Fitting a helical minibinder to a cupin domain

The chemical problem at this site was how to cover a largely nonpolar surface while accommodating the polar groups scattered through it. The target, a cupin type-1 domain-containing protein from Didymodactylos carnosus, presented leucines and aromatic rings on strands, helices and loops, with glutamines, basic side chains and backbone groups among them. Nonpolar side chains gain from being buried, but a buried polar group generally needs a partner to replace the water it loses.

Target sequence: MFILLNSIYFTSSAAVTPSTAHLLDIKDSLGELDRESKLTANDTVFDFLNPPPTAILKGNDGRLILAQGITFPAVINLHTAFAVGFMNPCALNTPHTHPRATEFFYLIEGEVQTGLYQENGANFTTHQLRAGMATVFPLGGIHFQYNLSCKKATFIAAFNSEDPGVQTTAVSLFRHLPVDVIVASLAGKLTRPQVVALQKSILEALDNPSQGLAECRKRCNI

The starting binder, 63 residues in four helices: STLSELFEALKNGEDPEDAFFPFIAKLVDKGDDESMSDAIEFLSMLIADPEVYVEILKKYGLI

Modelled complex:
Amino acid sequence: MFILLNSIYFTSSAAVTPSTAHLLDIKDSLGELDRESKLTANDTVFDFLNPPPTAILKGNDGRLILAQGITFPAVINLHTAFAVGFMNPCALNTPHTHPRATEFFYLIEGEVQTGLYQENGANFTTHQLRAGMATVFPLGGIHFQYNLSCKKATFIAAFNSEDPGVQTTAVSLFRHLPVDVIVASLAGKLTRPQVVALQKSILEALDNPSQGLAECRKRCNI
Amino acid sequence: STLSELFEALKNGEDPEDAFFPFIAKLVDKGDDESMSDAIEFLSMLIADPEVYVEILKKYGLI
Repeated sequence: MFILLNSIYFTSSAAVTPSTAHLLDIKDSLGELDRESKLTANDTVFDFLNPPPTAILKGNDGRLILAQGITFPAVINLHTAFAVGFMNPCALNTPHTHPRATEFFYLIEGEVQTGLYQENGANFTTHQLRAGMATVFPLGGIHFQYNLSCKKATFIAAFNSEDPGVQTTAVSLFRHLPVDVIVASLAGKLTRPQVVALQKSILEALDNPSQGLAECRKRCNI
Repeated sequence: STLSELFEALKNGEDPEDAFFPFIAKLVDKGDDESMSDAIEFLSMLIADPEVYVEILKKYGLI
């Protein structure tokens, strides 16, 4: 049992997480020829069906698989990342930003409602995307995707940074700021006890993809 | 439903800020996991545009 059985066996293996030392060596390159000399063949292919475990961002109602610098060594210093996302029926990617990247979003399957608010004074932009449609979420713009359908949705996204980052708006505002700042920022429209209750309820892992509205799940009989 | 109450307030010409915050507060006071999840969602969406968010929900038959 030699090379042919081993080649079939290799196609079923889960990807290995790149070592920190290897990632740092590539990042510390003097130029492109130096960077390429440090890449192995395995560093230049990312299998979205069998990704490294650290590339999987699991939510409550779906997941994201992110090929970025720390999960895909070949993109280090290339200013690009790529994601595949899976959204269950009624799933919401809650309003968030990418601090270091513009996102080019493309819907493969299903439908989603998107929203974008770039900054104070901008218009709020919203679209119902069907499969084959795309939109852009510029760097720093608050945006969301909502699968208000009763079918799963699958998307891809390209980023113009190998380290896009994420800042989830509800987590940032309600979990990480002082209670008195939140109460004042809402002009007292929520009470201090109500703000404290919200802080306790927010879990970062529950936000994206989150379950969305209960009424959506009821309509979909799930 | 709670969404139907919000929709009726907006149809009656209530300012979105005056309708949305009492609705969110009611969900927070109820305090169960589902109500808290809905409260967080509505708060997150207020930064977008509450009237547009209501029209989206109407489009999908949620209100």

All the structures and outcomes here were computed, and no affinity was measured. At each step, a script made replacements in the best design so far, which we will call the reference. Replacements always came in pairs, so we must be careful about assigning credit.

Step 1. F21→L with F42→H was predicted to be unfavorable for binding. The binder's F21, on helix 2, had lain against target L186, K189 and L190, whereas leucine reached only K189. On helix 3, H42 still met target L213, but with a more polar ring. Either change could have weakened the nonpolar packing, and the starting design remained the reference.

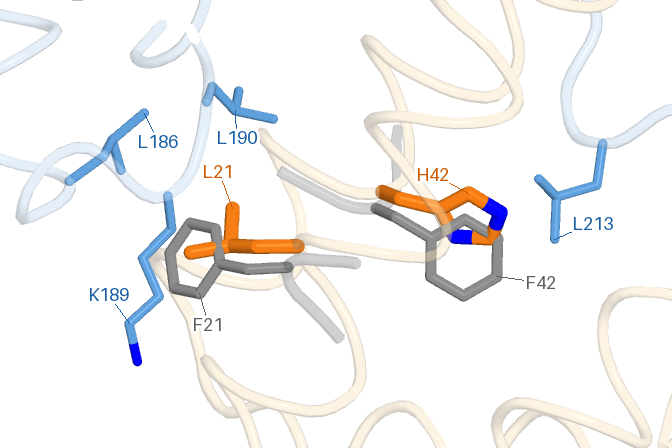
F21→L and F42→H near target L186, K189, L190 and L213, with old side chains in gray, new ones in orange and target residues in blue. These views use one predicted model apiece and draw its polar contacts as dashes; a bond that most other predictions lack is treated as absent in the text.

Step 2. Predicted binding by the F20→I, L43→I variant resembled that of the reference. Binder position 20 had no lasting contact with the target in either form. On helix 3, I43 kept the leucine's contacts with target F174 and L198 but lost L190. The patch apparently tolerated a differently branched side chain, though the pair was not adopted.

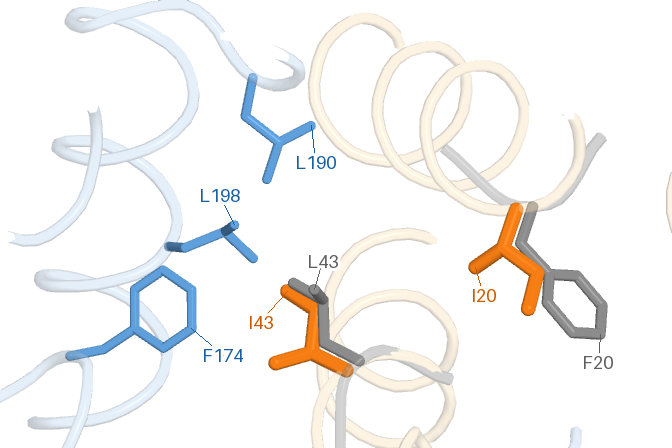
L43→I and F20→I, shown with target F174, L190 and L198.

Step 3. The A25→L, D29→H mutant was expected to bind far less avidly than the reference. On helix 2, A25 had just grazed target L190 and Q194, and D29 had hydrogen-bonded to Q194. The mutant could not be placed reliably on the target, so there were no new contacts to inspect. Crowding by the larger side chains was one possible reason, and the pair was dropped.

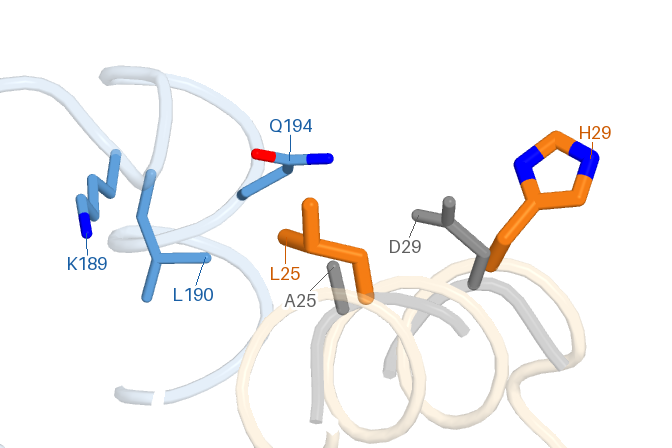
A25→L and D29→H, shown with target K189, L190 and Q194.

Step 4. S37→R with L62→F was neutral for predicted binding and was not kept. Binder position 37 merely brushed the target, at G212 before and Q211 after. Near the binder's C terminus, F62 retained target E215 and C216, gave up R219, and reached L148 and L213. Meanwhile, binder D38 and L57 lost their packing on L213, so the larger ring seemed to redistribute contact with little net gain.

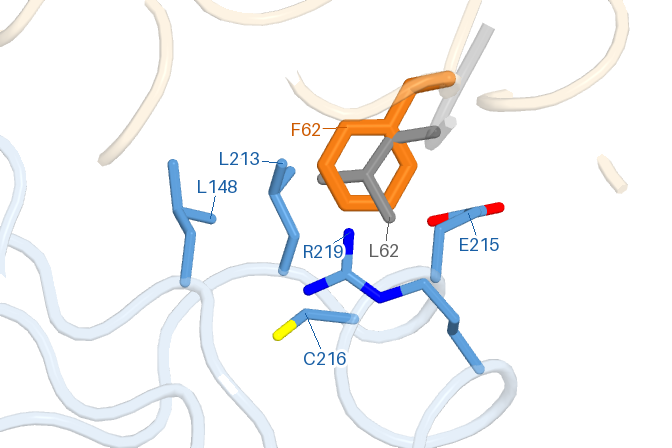
L62→F among target L148, L213, E215, C216 and R219.

Step 5. Modelled binding by the D29→N, L43→I variant was much like that of the reference, which stayed in place. The binder's N29 preserved the hydrogen bond to target Q194, suggesting that a neutral amide could serve there as well as a carboxylate. I43 again held target F174 and L198 without L190.

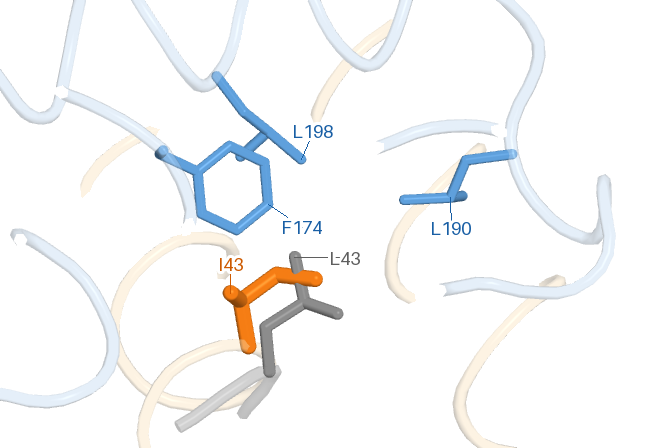
L43→I beside target F174, L190 and L198.

Step 6. The E41→M, V52→Q mutant was predicted to bind less avidly than the reference and was set aside. E41, on helix 3, had packed on target L92, Y146, G212 and L213 while hydrogen-bonding to Y146 and the L213 backbone. Methionine kept only the packing on L92 and L213, and binder D38 lost its bond to the target A214 backbone. On helix 4, Q52 scarcely reached target F124 and T126, where valine had rested. The cost could have come from either site.

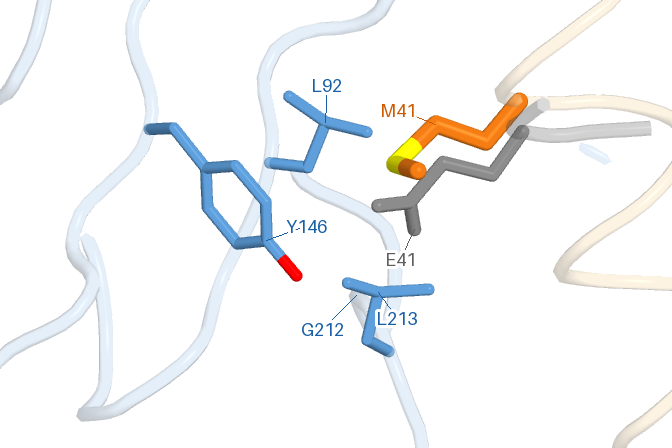
E41→M with target L92, Y146, G212 and L213.

Step 7. E17→I with S44→G was computed to be unfavorable for binding and was discarded. The binder's E17 had only skimmed target K189, and isoleucine made no stable contact. G44 largely gave up the serine's packing on target P95, while binder D38 slipped off target L213. Glycine may also have loosened helix 3, although the loss of a negative charge near K189 could have mattered too.

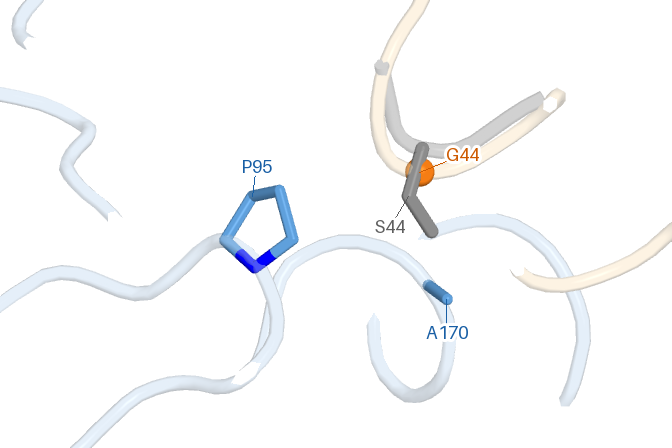
S44→G near target P95 and A170.

Step 8. Predicted binding by the F23→V, V52→G variant surpassed that of the reference. Binder position 23 had no persistent target contact before or after, and G52 barely met target F124 and T126. Elsewhere, binder I56 gained target F144 and binder Y60 gained packing on target Q113, while binder L43 and A48 lost target L198 and F124, respectively. Removing bulk may have let helix 4 settle differently against the strands. This variant became the reference.

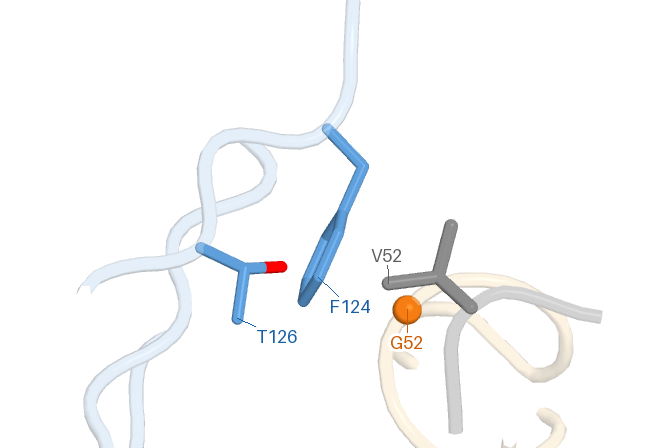
V52→G beside target F124 and T126.

Step 9. The E41→S, Y60→L mutant was expected to bind far less avidly than the reference. The binder's short S41 lost the glutamate's hydrogen bonds and only grazed target G212 and L213. On helix 4, Y60 had been bonding to target E111 and Q113 and, through its backbone, to R219, whereas leucine simply packed on L148 and C216. Losing polar contacts at both sites, along with nearby packing, plausibly explained the drop. Neither replacement was retained.

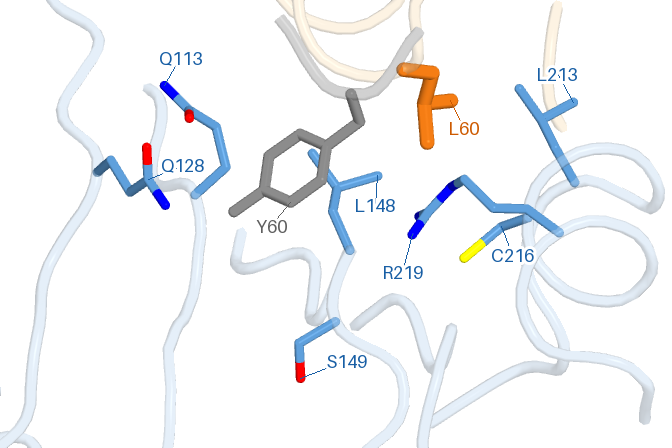
Y60→L among target Q113, Q128, L148, S149, L213, C216 and R219.

Step 10. F21→L with G52→E was unfavorable for predicted binding, so the reference stood. The binder's L21 again held target K189 without L186 or L190. E52 packed on target F124, and binder M45 lost target Y146. A carboxylate beside an aromatic ring may have been costly to shield from water, but the reduced packing at position 21 was another candidate.

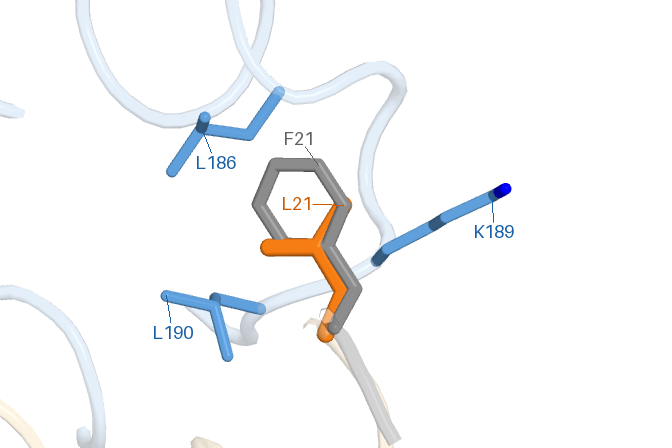
F21→L facing target L186, K189 and L190.

Step 11. Modelled binding by the D49→H, E55→D variant exceeded that of the reference. In the loop between binder helices 3 and 4, H49 kept the aspartate's contact with target F124 and added Y117. Binder position 55 made no regular contact either way. Binder S37 and I56 gained target Q211 and F124, respectively, though binder M45 lost target Y146. An imidazole plausibly suited this aromatic patch better than a carboxylate, and both replacements entered the reference.

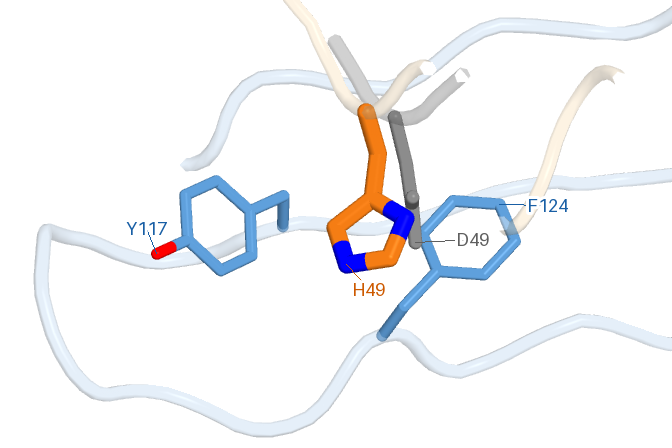
D49→H beside target Y117 and F124.

Step 12. The L43→M, G52→Y mutant was predicted to bind far less avidly than the reference. The binder's M43 added target L186 to its contact with F174, and Y52 packed on target F124 and T126. However, binder H49 lost target Y117, and binder I56 exchanged target F124 for L148. The tyrosine may have displaced its neighbors, although methionine's share was unknown. Added contact at the replaced positions was no guarantee of a gain, and the pair was dropped.

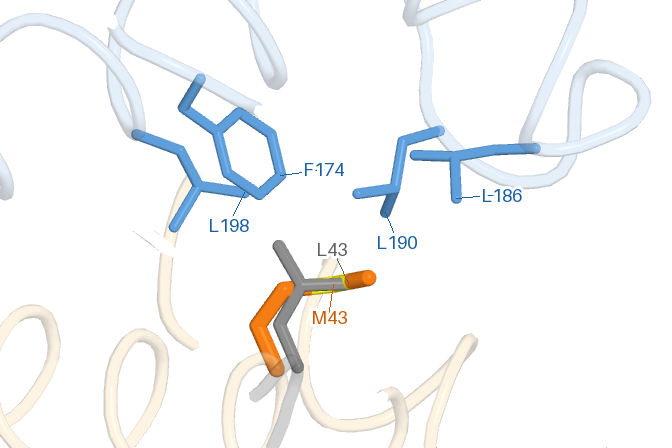
L43→M with target F174, L186, L190 and L198.

Step 13. I47→L with Y60→N was predicted to be favorable for binding, and the pair joined the reference. On helix 3, L47 met target T169 and L173, just as isoleucine had. The binder's N60 kept target L148 and the backbone hydrogen bond to R219, but surrendered the tyrosine's bonds to target E111, Q113 and Q128. The contacts did not explain the gain, though leucine's greater preference for helices might have helped.

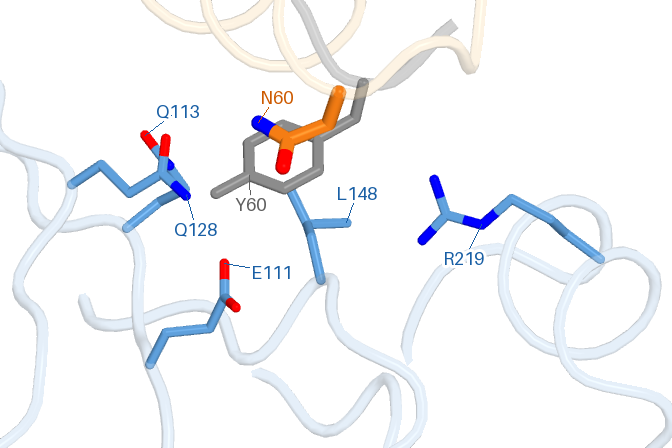
Y60→N with target E111, Q113, Q128, L148 and R219.

Step 14. Computed binding by the F21→L, L43→I variant resembled that of the reference, which was retained. This time the binder's L21 reached target L186, K189 and L190, as phenylalanine did. I43 kept target F174 but lost L198, and binder M36 lost target A197. Covering the patch opposite position 21 may therefore have mattered more than having an aromatic ring.

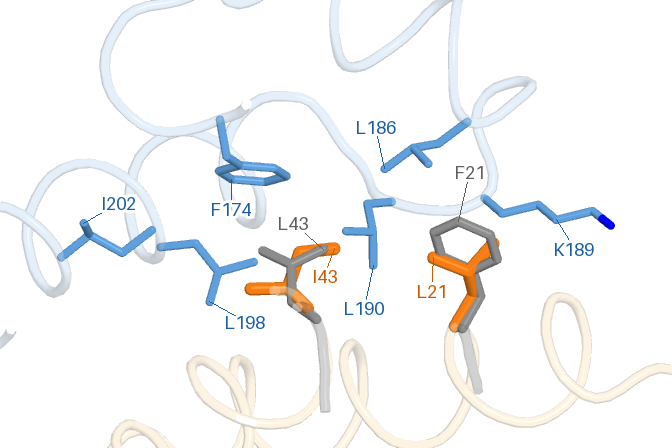
F21→L and L43→I with target F174, L186, K189, L190, L198 and I202.

Step 15. The E41→S, N60→S mutant was expected to bind far less avidly than the reference and was not kept. The binder's S60 preserved the packing on target L148 and the backbone bond to R219. S41, however, lost the bonds to target Y146 and L213 and made only glancing contacts. Suspicion thus fell mainly on position 41, though the serines were not tested separately.

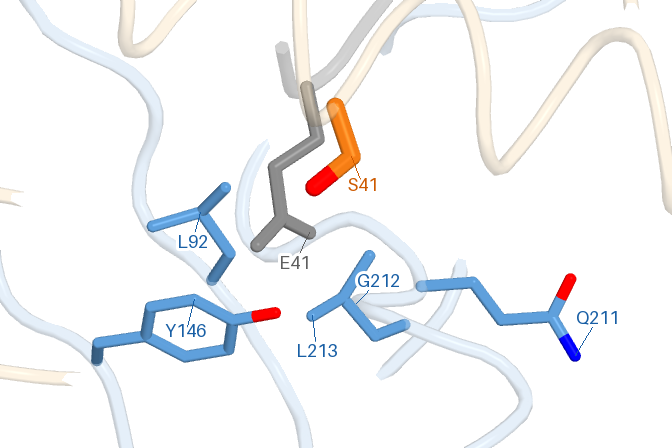
E41→S near target L92, Y146, Q211, G212 and L213.

Step 16. A9→F with E41→T was neutral for predicted binding and was not adopted. Position 9, on binder helix 1, never settled against the target. T41 packed on target L213 without the glutamate's hydrogen bonds. Binder S44 gained target T94, and binder E34 lost its salt bridge to target R217. The contacts offered no clear reason for this tolerance, but the glutamate's bonds were evidently not indispensable.

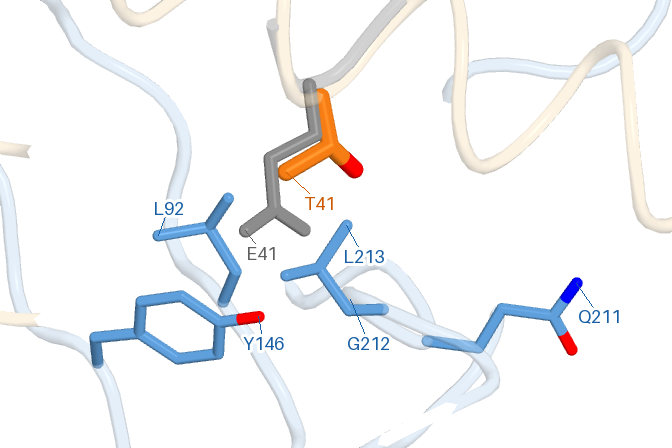
E41→T near target L92, Y146, Q211, G212 and L213.

Step 17. Predicted binding by the V28→I, E41→V variant trailed that of the reference. On helix 2, I28 added target L190 to the contacts with Q194 and L198. V41 packed on target L92, G212 and L213 without hydrogen bonding, and binder E34 again lost target R217. Valine resembles threonine in shape, so its lack of a hydroxyl may have mattered, as may the extra bulk at position 28. The reference stood.

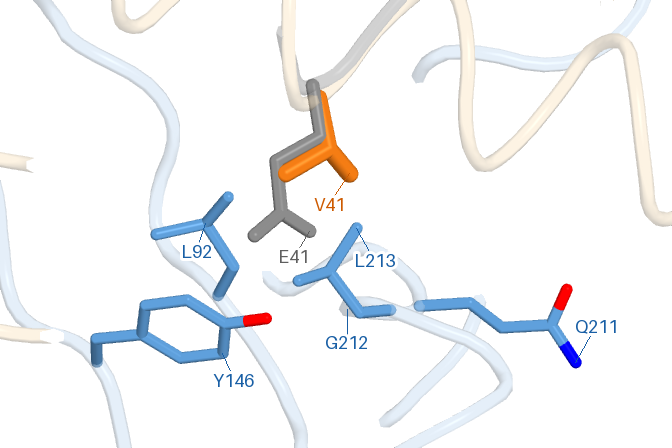
E41→V near target L92, Y146, Q211, G212 and L213.

The best design overall was the one from step 13, which carried F23→V, I47→L, D49→H, V52→G, E55→D and Y60→N. Its modelled interface was confident, and its predicted binding was far better than that of the starting design.

Final sequence: STLSELFEALKNGEDPEDAFFPVIAKLVDKGDDESMSDAIEFLSMLLAHPEGYVDILKKNGLI

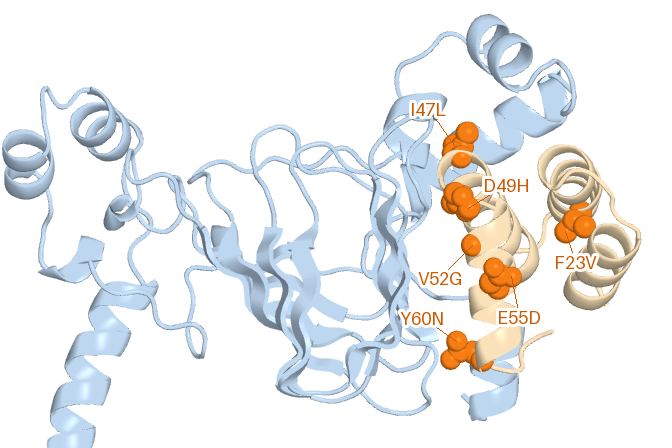
The final complex, with the target in pale blue, the binder in pale orange and side chains that differ from the start as orange spheres.

What, then, did this target want? The predictions favored a nonpolar face on binder helices 2 and 3. F21 covered target L186, K189 and L190, leucine or isoleucine at binder position 43 met target F174, and L47 met target T169 and L173. Binder M36, I40 and M45 extended that face but were never varied. Toward the target's strands, the favored combination was histidine at binder position 49, against target Y117 and F124, and glycine at 52, with I56 packing nearby.

Among polar groups, the predictions favored keeping binder E41 against target Y146 and the L213 backbone, with threonine the only substitute seen without a penalty. Aspartate or asparagine at binder position 29 served target Q194, and asparagine sufficed at 60, beside target L148 and R219. The untested salt bridges from binder D18 and E34 to target K189 and R217 completed the picture.

The predictions argued against variants with serine or a purely nonpolar side chain at binder position 41, glutamine, glutamate or tyrosine at 52, histidine at 42, glycine at 44, or added bulk at 25 and 29 together. Each of those cautions rested on paired replacements.